A lone lysine sits in a run of aspartates on a loop of the target, an EF-hand domain-containing protein. The binder is an antibody Fv.

Target sequence: MAEQLTEEQITEYKEAFALFDKDDDGSIKTKELGTIMRSLGQNPTEADLKDMINEVDPDGNGTIDFSGFLIVMATKMKSTDSDEEIRDAFRVFDKAGDGFISTAKLRHVMTSLGEKLTDEEVDEMIREADMNGDGQVNYEAFAQMLTAK

Starting design: VH: DVQLQESGPSLVKPSQTLSLTCSVTGDSITSGLWSWIRKFPGNRLEYMGYVFDSGSTYYNPSLKSRISITRDTSKNQYYLDLNSVTTEDTATYYCANGVGSYWGQGTLVTVSA VL: DIVLTQSPATLSVTPGNSVSLSCRASQSIDYQLHWYQQKSHESPRLLIKAADELESGIPSRFSGSGSGTDFTLSINSVETEDFGMYFCQQSFVRQVTFGGGTKLEIK

A model of the two together, with the target as the first chain:
Amino acid sequence: MAEQLTEEQITEYKEAFALFDKDDDGSIKTKELGTIMRSLGQNPTEADLKDMINEVDPDGNGTIDFSGFLIVMATKMKSTDSDEEIRDAFRVFDKAGDGFISTAKLRHVMTSLGEKLTDEEVDEMIREADMNGDGQVNYEAFAQMLTAK
Amino acid sequence: DVQLQESGPSLVKPSQTLSLTCSVTGDSITSGLWSWIRKFPGNRLEYMGYVFDSGSTYYNPSLKSRISITRDTSKNQYYLDLNSVTTEDTATYYCANGVGSYWGQGTLVTVSA
Amino acid sequence: DIVLTQSPATLSVTPGNSVSLSCRASQSIDYQLHWYQQKSHESPRLLIKAADELESGIPSRFSGSGSGTDFTLSINSVETEDFGMYFCQQSFVRQVTFGGGTKLEIK
């Protein structure tokens, strides 16, 4: 179920679409879908792109109009709101405002959010996020890792 | 077919405002991107900015304190104002649809005392 | 700023021979690279959009290739009307930029 987009979001997406609509005919090539999403800060996988294209271009015409693009953004961008809730939870524990959280507190936050990850999955994510091995994690980077899953 | 035509002065004095008009036929300026681009002596192109859809604008950061792009939808025209010009603003000015799908003929503007 | 570097600055060619023009981006722009031709006293003309899509009405001797940071415009069997300036442009971000151009001239 697609989330309702704000007027500001629709304007932003229409502006991005217009930059890619080189023919000014209201459409872009399906090969450009990944590029537009990346220009807007998204990082879709090739499998994601394949699914999105099949949904909005089922006949294989090779083009996507703005209505189709909006559907993709509305359905695939839902995790952004979840990102902000996760970041807000981390901010509660970052009283100094320096953007870092200890690995011990990180586990606490994950439990408080009701995450369904196993202890092993959390340990793996912490290892990837704590590249320096100092027990401090940039929670912005960790939140991005969580929502990519 | 979409046609764009620049008009305005060919000579402007330093410190004054450069004002140009783009007249558009064959399409409505109420949708899409409508741009100003300039070409300096020496063949360097600079994208200056655009007006989009309901009137929102984008300006190249190098120009944002000096540039204003506006439009009059009833005349199907859009405008460039570039404040406080110097001789370094001497260039051929183009209006264009999108980021360069259709271009006007261009108008040479010289900034000289 | 995304800087586009075109090379060579000038390319001299005998009509009938083929040439390739290079455009290199300072960061990845995926496929969002366009090619323009500008002849003396004319406005720029779009040739290739999105790296490899030939614009309607452009002769098939023009072709584009590349992605990411390295892009090429190829002209098979250059004709006399092909001489002039060639510019690349990226529109991957709102701050649109152009390359410095390549002048294609008769040898």
């Amino acid at each position: 179920m697609a989330e309702q987009l704000t007027e500001e979001q629709i304007t932003e997406y229409k502006e991005a679409f217009a930059l890619f609509d080189k023919d000014d005919d209201g459409s872009i090539k399906t090969k450009e879908l990944g590029t537009i999403m990346r220009s807007l800060g998204q990082n879709p996988t090739e499998a994601d792109l394949k699914d999105m294209i099949n949904e909005v271009d089922p006949d294989g015409n090779g083009t996507i109009d703005f209505s189709g693009f909006l559907i993709v953004m509305a359905t695939k961008m839902k995790s952004t709101d979840s990102d902000e809730e996760i970041r807000d939870a981390f901010r509660v524990f970052d009283k100094a405002g320096d953007g870092f959280i200890s690995t011990a507190k990180l586990r606490h936050v994950m439990t408080s959010l009701g995450e369904k990850l196993t202890d092993e999955e959390v340990d793996e994510m912490i290892r990837e996020a704590d590249m320096n091995g100092d027990g401090q994690v940039n929670y912005e980077a960790f939140a991005q890792m969580l929502t990519a899953k | 077919d979409v046609q764009l035509q620049e008009s305005g002065p060919s000579l402007v004095k330093p410190s004054q405002t450069l004002s140009l008009t783009c007249s558009v036929t064959g399409d409505s300026i109420t949708s899409g991107l409508w741009s100003w681009i300039r070409k300096f002596p020496g063949n360097r192109l600079e994208y200056m900015g655009y007006v989009f859809d309901s009137g929102s604008t984008y300006y190249n950061p190098s120009l944002k304190s000096r540039i204003s792009i506006t439009r009059d939808t009833s005349k199907n025209q859009y405008y460039l104002d570039l404040n406080s010009v110097t001789t370094e603003d001497t260039a051929t000015y183009y209006c264009a649809n999108g980021v360069g799908s259709y271009w006007g003929q261009g108008t040479l503007v010289t900034v000289s005392a | 700023d995304i800087v586009l570097t075109q090379s060579p600055a000038t390319l001299s060619v005998t009509p009938g021979n083929s040439v390739s023009l290079s455009c290199r981006a300072s960061q990845s722009i995926d496929y969002q690279l366009h090619w323009y031709q500008q002849k003396s006293h004319e406005s720029p003309r779009l040739l290739i959009k999105a790296a490899d899509e030939l614009e309607s009405g452009i002769p098939s001797r023009f072709s584009g290739s590349g992605s990411g940071t390295d892009f090429t415009l190829s002209i098979n069997s250059v004709e006399t009307e092909d001489f002039g300036m060639y510019f690349c442009q990226q529109s991957f971000v709102r701050q649109v930029t152009f390359g410095g151009g390549t002048k294609l001239e008769i040898k």

All structures and outcomes here are computed predictions, not laboratory measurements. Binder residues carry H: for the heavy chain or L: for the light chain, and target residues have no prefix. Numbering is sequential along each chain.

## Candidate 1

The starting design, our running best, has no reliable pose on the target. What happens with H:L33I in CDR-H1 and L:Y31E in CDR-L1?

Result: The pair is predicted to be neutral and is dropped. The pose stays uncertain.

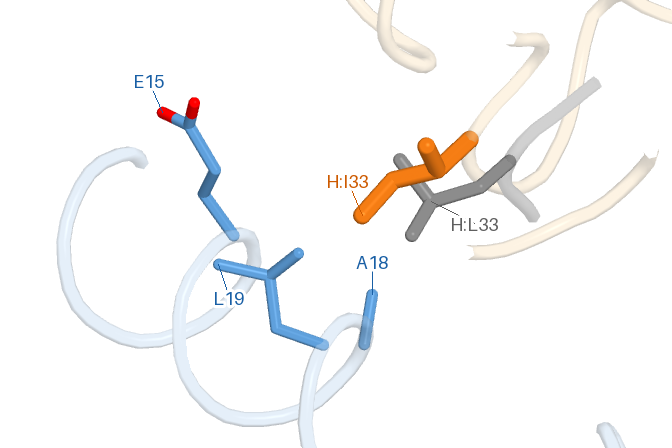
H:L33I is shown with Glu15, Ala18 and Leu19, the old side chain in gray, the new in orange and target residues in blue. Dashes in these pictures mark polar contacts in a single prediction; the text goes by what most predictions agree on, which may be fewer bonds.

## Candidate 2

How does the design respond to a bulky aromatic in CDR-H2, H:D53W, with a polar amide in CDR-H3, H:V99N?

Result: It ranks lower. Without a dependable pose, contacts cannot explain why.

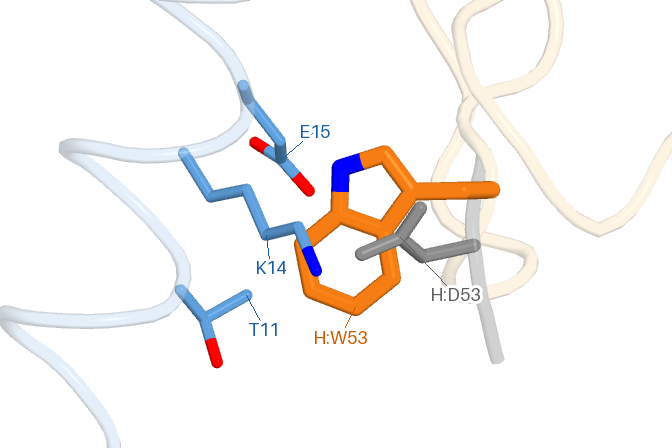
H:D53W is shown with Thr11, Lys14 and Glu15.

## Candidate 3

What if H:D53W comes instead with another tryptophan, H:S101W in CDR-H3?

Result: This too is predicted to be deleterious, with the pose unresolved. The shared H:D53W may be responsible, but it is not tested alone.

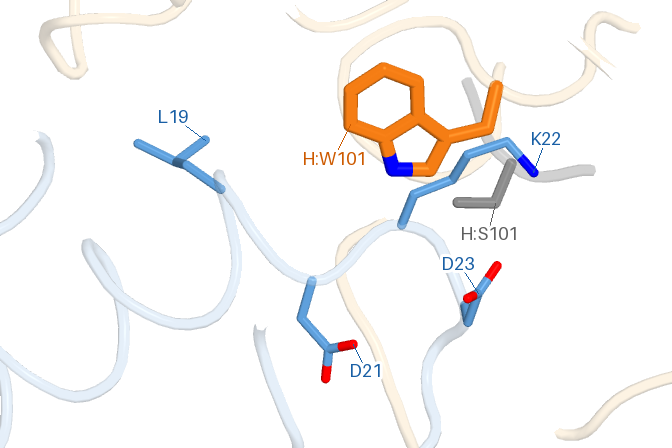
H:S101W is shown with Leu19, Asp21, Lys22 and Asp23.

## Candidate 4

H:Y50G removes a ring from CDR-H2, while H:G100R adds a long, positive side chain to CDR-H3. How does the exchange fare?

Result: It ranks lower and its placement remains doubtful, so the starting design stays.

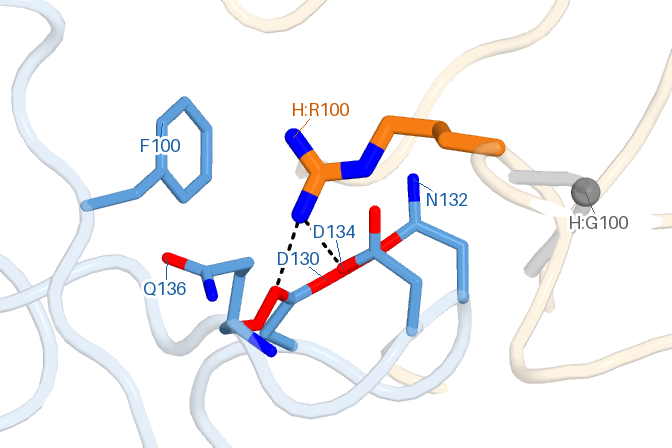
H:G100R is shown with Phe100, Asp130, Asn132, Asp134 and Gln136, the old binder overlaid on the new pose.

## Candidate 5

What follows from H:G100A in CDR-H3, L:D30E in CDR-L1 and L:K49Y in the framework?

Result: The candidate ranks higher and becomes the running best, now with a credible pose. L:Glu30 hydrogen-bonds to Thr35 and forms a salt bridge with Arg38. L:Tyr49 lies against Lys22, Asp23 and Lys29 and hydrogen-bonds to Asp23, while H:Ala100 only grazes Lys22. A longer acid and the removal of positive charge near target lysines may both help, though no substitution is isolated.

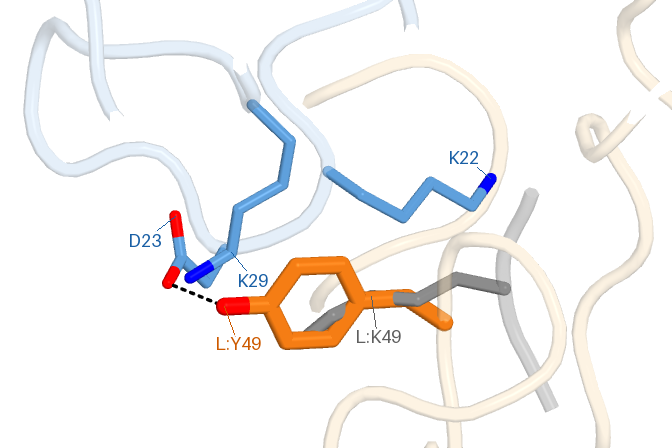
L:K49Y is shown with Lys22, Asp23 and Lys29.

## Candidate 6

H:Tyr50 hydrogen-bonds to Glu15 and touches Leu19, L:Glu30 holds Thr35 and Arg38, and L:Gln32 rests on Phe20 and Thr35. What do H:Y50I, L:E30L and L:Q32R do?

Result: The design ranks far lower and loses its reliable pose. Likely causes include the missing polar groups and a new positive charge near Arg38.

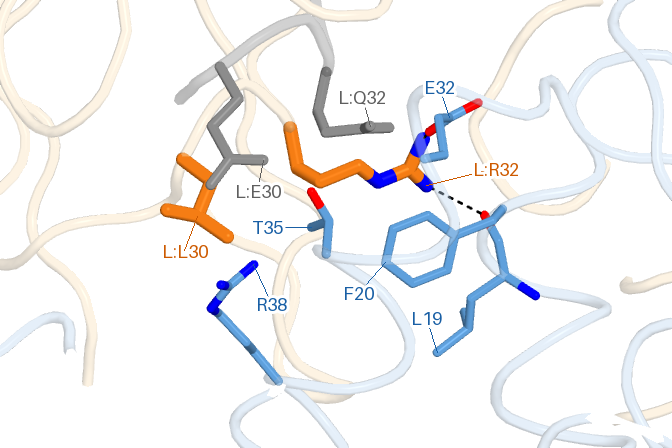
L:Q32R and L:E30L are shown with Leu19, Phe20, Glu32, Thr35 and Arg38.

## Candidate 7

L:Tyr31 leans on Lys31. What is the effect of a smaller, aliphatic side chain, L:Y31L?

Result: The rank is about the same, so tyrosine stays. Leucine keeps the Lys31 contact. L:Glu30 gains packing against Thr35 and Arg38, perhaps offset by lost heavy-chain contacts with Glu15, Leu19 and Asp23.

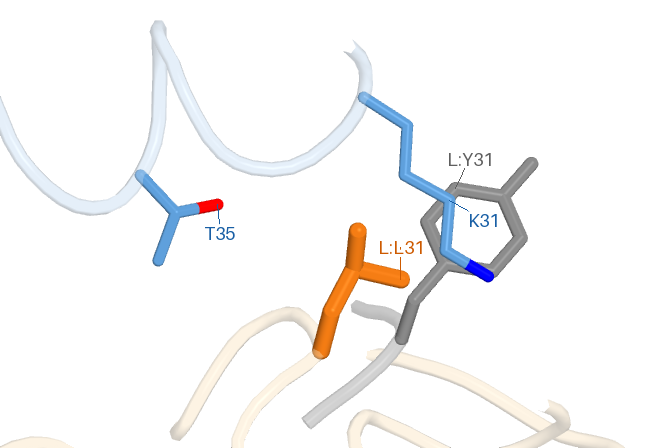
L:Y31L is shown with Lys31 and Thr35.

## Candidate 8

H:Ser56 hydrogen-bonds to Glu15, H:Asn97 brushes Asp24, and L:Glu30 engages Thr35 and Arg38. Where do H:S56I, H:N97D and L:E30L leave the design?

Result: They are predicted to be strongly deleterious, and the pose becomes uncertain. Both candidates containing L:E30L fall steeply, suggesting that the glutamate matters. Losing the serine hydroxyl or placing an acid near Asp24 could also contribute.

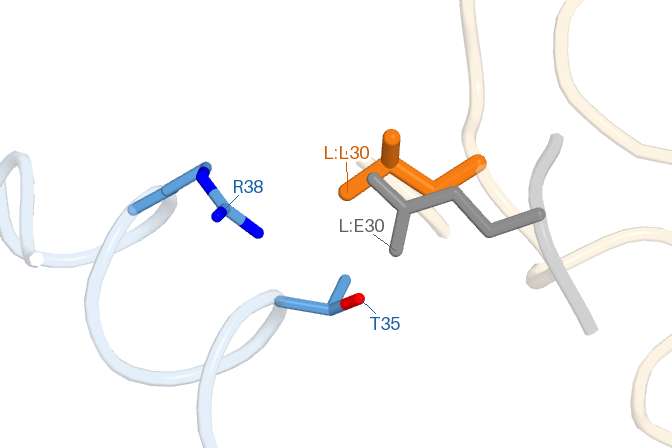
L:E30L is shown with Thr35 and Arg38.

## Candidate 9

In CDR-H3, H:Tyr102 contacts Asp23 and Asp24 and hydrogen-bonds to the Asp23 backbone. What happens when H:Y102F removes its hydroxyl?

Result: The substitution is predicted to be neutral and is not kept. The ring still meets Asp24, while its Asp23 contacts disappear, as does the packing of L:Tyr31 on Lys31. The hydrogen bond appears dispensable.

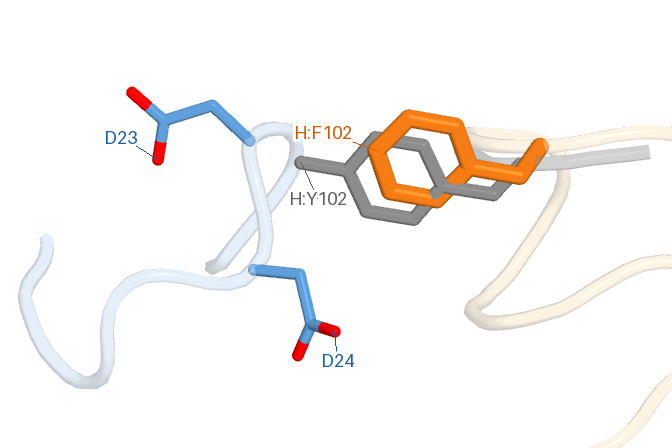
H:Y102F is shown with Asp23 and Asp24.

## Candidate 10

In CDR-H2, H:Asp53 forms a salt bridge with Lys14 and H:Ser54 just reaches Thr11. How do H:D53E and H:S54T, each adding a carbon, compare?

Result: The pair ranks higher and is carried forward. H:Glu53 retains the bridge and now packs against Lys14, while H:Thr54 settles on Thr11. The added carbons probably improve the fit to this helix while preserving polarity.

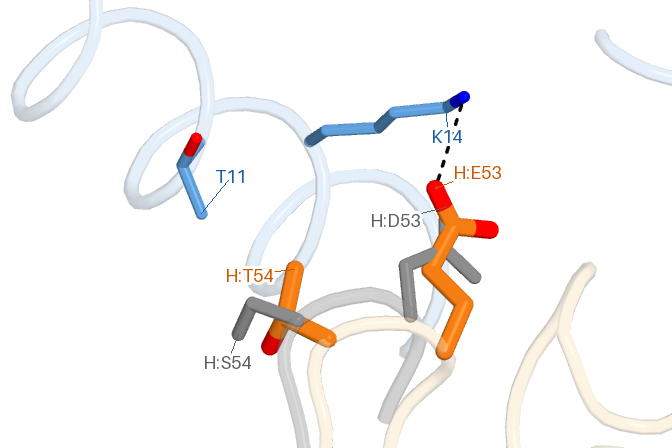
H:D53E and H:S54T are shown with Thr11 and Lys14.

## Candidate 11

In CDR-L3, L:Gln89 hydrogen-bonds to Lys22 and L:Arg94 forms a salt bridge with Glu15. What comes of L:Q89R with L:R94S?

Result: The candidate ranks lower. Neither new residue keeps a stable target contact, and H:Tyr102 and L:His34 lose contacts with the target loop. Lys22 picks up H:Val99 and L:Glu55, apparently too little compensation. Arginine may be a poor neighbor for that lysine, and the lost Glu15 bridge may add to the cost.

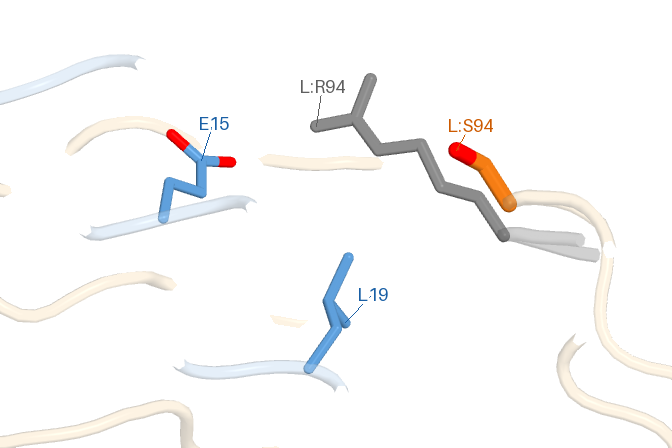
L:R94S is shown with Glu15 and Leu19.

## Candidate 12

H:Ser56 hydrogen-bonds to Glu15, L:Gln32 touches Phe20, and L:His34 lies against Lys22. How do H:S56K, L:Q32L and L:H34D fare?

Result: The set is predicted to be deleterious. H:Lys56 and L:Asp34 form salt bridges with Glu15 and Lys22 respectively, and L:Leu32 contacts Phe20 and Thr35. However, H:Phe52 leaves Ala18, H:Thr54 leaves Thr11, and L:Tyr36 loses its hydrogen bond to Lys22. The bridges may not repay these losses and the cost of stripping water from charged groups.

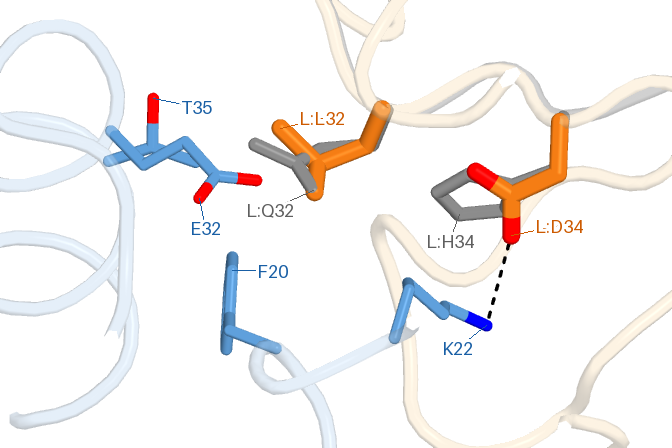
L:Q32L and L:H34D are shown with Phe20, Lys22, Glu32 and Thr35, the old binder overlaid on the new pose.

## Candidate 13

L:Tyr31 still rests on Lys31. What does L:Y31L do now that the running best includes H:Glu53 and H:Thr54?

Result: This time it is predicted to be beneficial and is kept. Leucine touches Lys31 just as tyrosine does, so the contacts do not explain the gain. The difference from candidate 7 may reflect the altered background or variability in prediction.

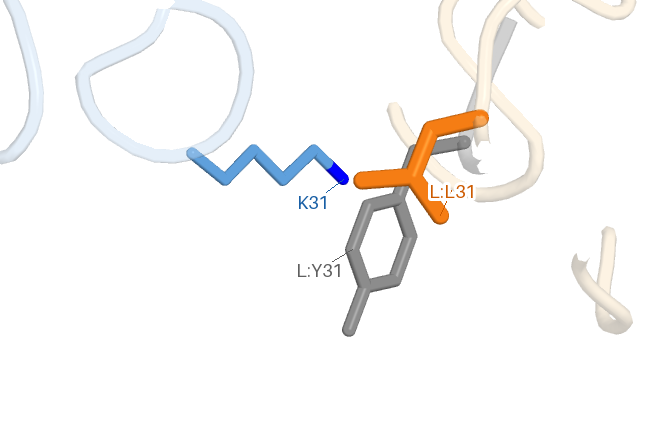
L:Y31L is shown with Lys31.

## Candidate 14

H:Ser101 hydrogen-bonds to the Lys22 backbone, while L:Ile29 makes no lasting target contact. What about H:S101T with L:I29V?

Result: The rank hardly moves, and neither is adopted. Threonine preserves the bond and adds packing on Asp23, while valine stays off the target. Either small hydroxyl side chain seems adequate at H:101.

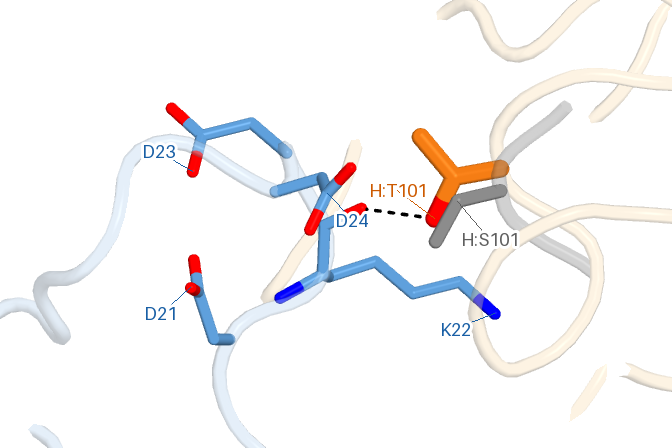
H:S101T is shown with Asp21, Lys22, Asp23 and Asp24.

## Candidate 15

L:His34 contacts Lys22, and L:Glu55 in CDR-L2 sits close to Asp23. How do L:H34Q and L:E55A affect the design?

Result: It ranks higher, and both join the running best. L:Gln34 still meets Lys22, and L:Ala55 only skims Asp23. Lys22 gains a hydrogen bond with L:Ser91, while losing those with L:Tyr36 and the H:Val99 backbone, along with packing from L:Leu46. Relief of repulsion between acids is plausible, but cannot be separated from the rearrangement around Lys22.

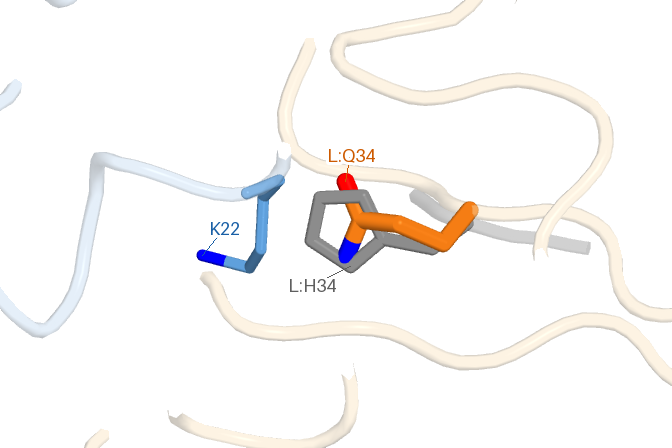
L:H34Q is shown with Lys22.

## Candidate 16

H:Leu33 covers Ala18 and Leu19, and H:Tyr102 rests on Asp24. What if both become isoleucine, through H:L33I and H:Y102I?

Result: The candidate ranks far lower. H:Ile33 keeps the same partners, but H:Ile102 loses touch with the target. The hydrogen bonds from H:Ser56 to Glu15 and from H:Ser101 to Lys22 also vanish. Since phenylalanine is tolerated at H:102, losing the ring is the likelier cause, though H:L33I may contribute.

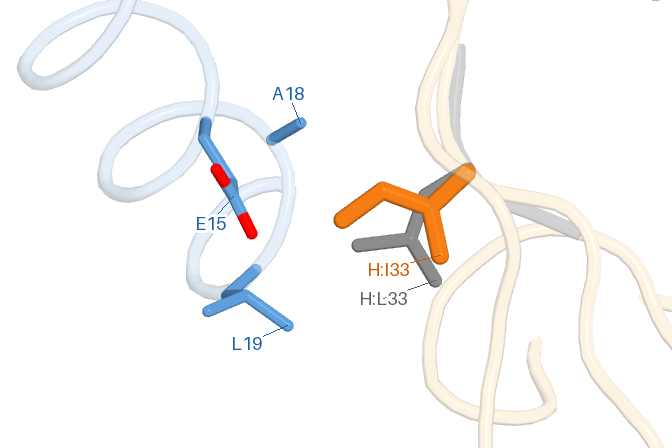
H:L33I is shown with Glu15, Ala18 and Leu19.

## What the predictions favor

Candidate 15 is the overall best, carrying H:D53E, H:S54T, H:G100A, L:D30E, L:Y31L, L:H34Q, L:K49Y and L:E55A. It ranks far higher than the start, and its interface is predicted with moderate confidence.

Final design: VH: DVQLQESGPSLVKPSQTLSLTCSVTGDSITSGLWSWIRKFPGNRLEYMGYVFETGSTYYNPSLKSRISITRDTSKNQYYLDLNSVTTEDTATYYCANGVASYWGQGTLVTVSA VL: DIVLTQSPATLSVTPGNSVSLSCRASQSIELQLQWYQQKSHESPRLLIYAADELASGIPSRFSGSGSGTDFTLSINSVETEDFGMYFCQQSFVRQVTFGGGTKLEIK

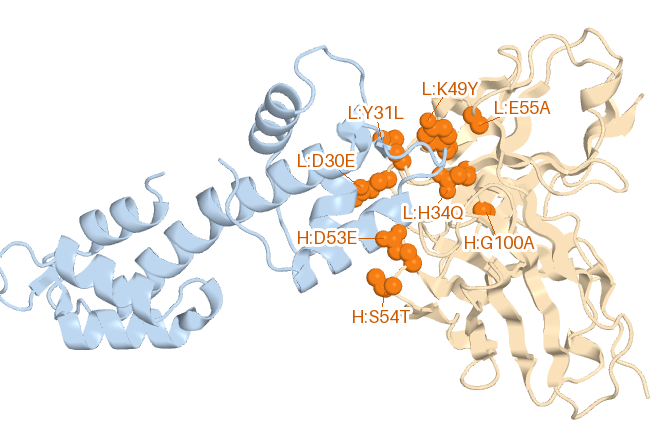
The whole final complex is shown with the target pale blue, the binder pale orange and side chains that differ from the start as orange spheres.

The predictions favor acids that reach the target's basic residues: L:Glu30 for Arg38 and H:Glu53 for Lys14. The unchanged L:Asp52 and L:Glu53 likewise pair with Lys31, the latter also with Lys29. Lys22 seems better served by uncharged partners, with L:Tyr49 and L:Gln34 packing against it and L:Ser91 and H:Ser101 supplying hydrogen bonds.

Elsewhere, the favored design offers hydroxyls at H:50 and H:56 to Glu15, nonpolar side chains at H:33 and H:99 to Leu19, leucine at L:31 to Lys31, and an aromatic ring at H:102 to Asp24.

Although most of the evidence comes from combined substitutions, the predictions argue against aliphatic replacements at L:30, H:50, H:56 and H:102, tryptophan at H:53, and acids beside Asp23 or Asp24. They also favor keeping L:Gln89 and L:Arg94, and avoiding new salt bridges that come at the expense of existing contacts.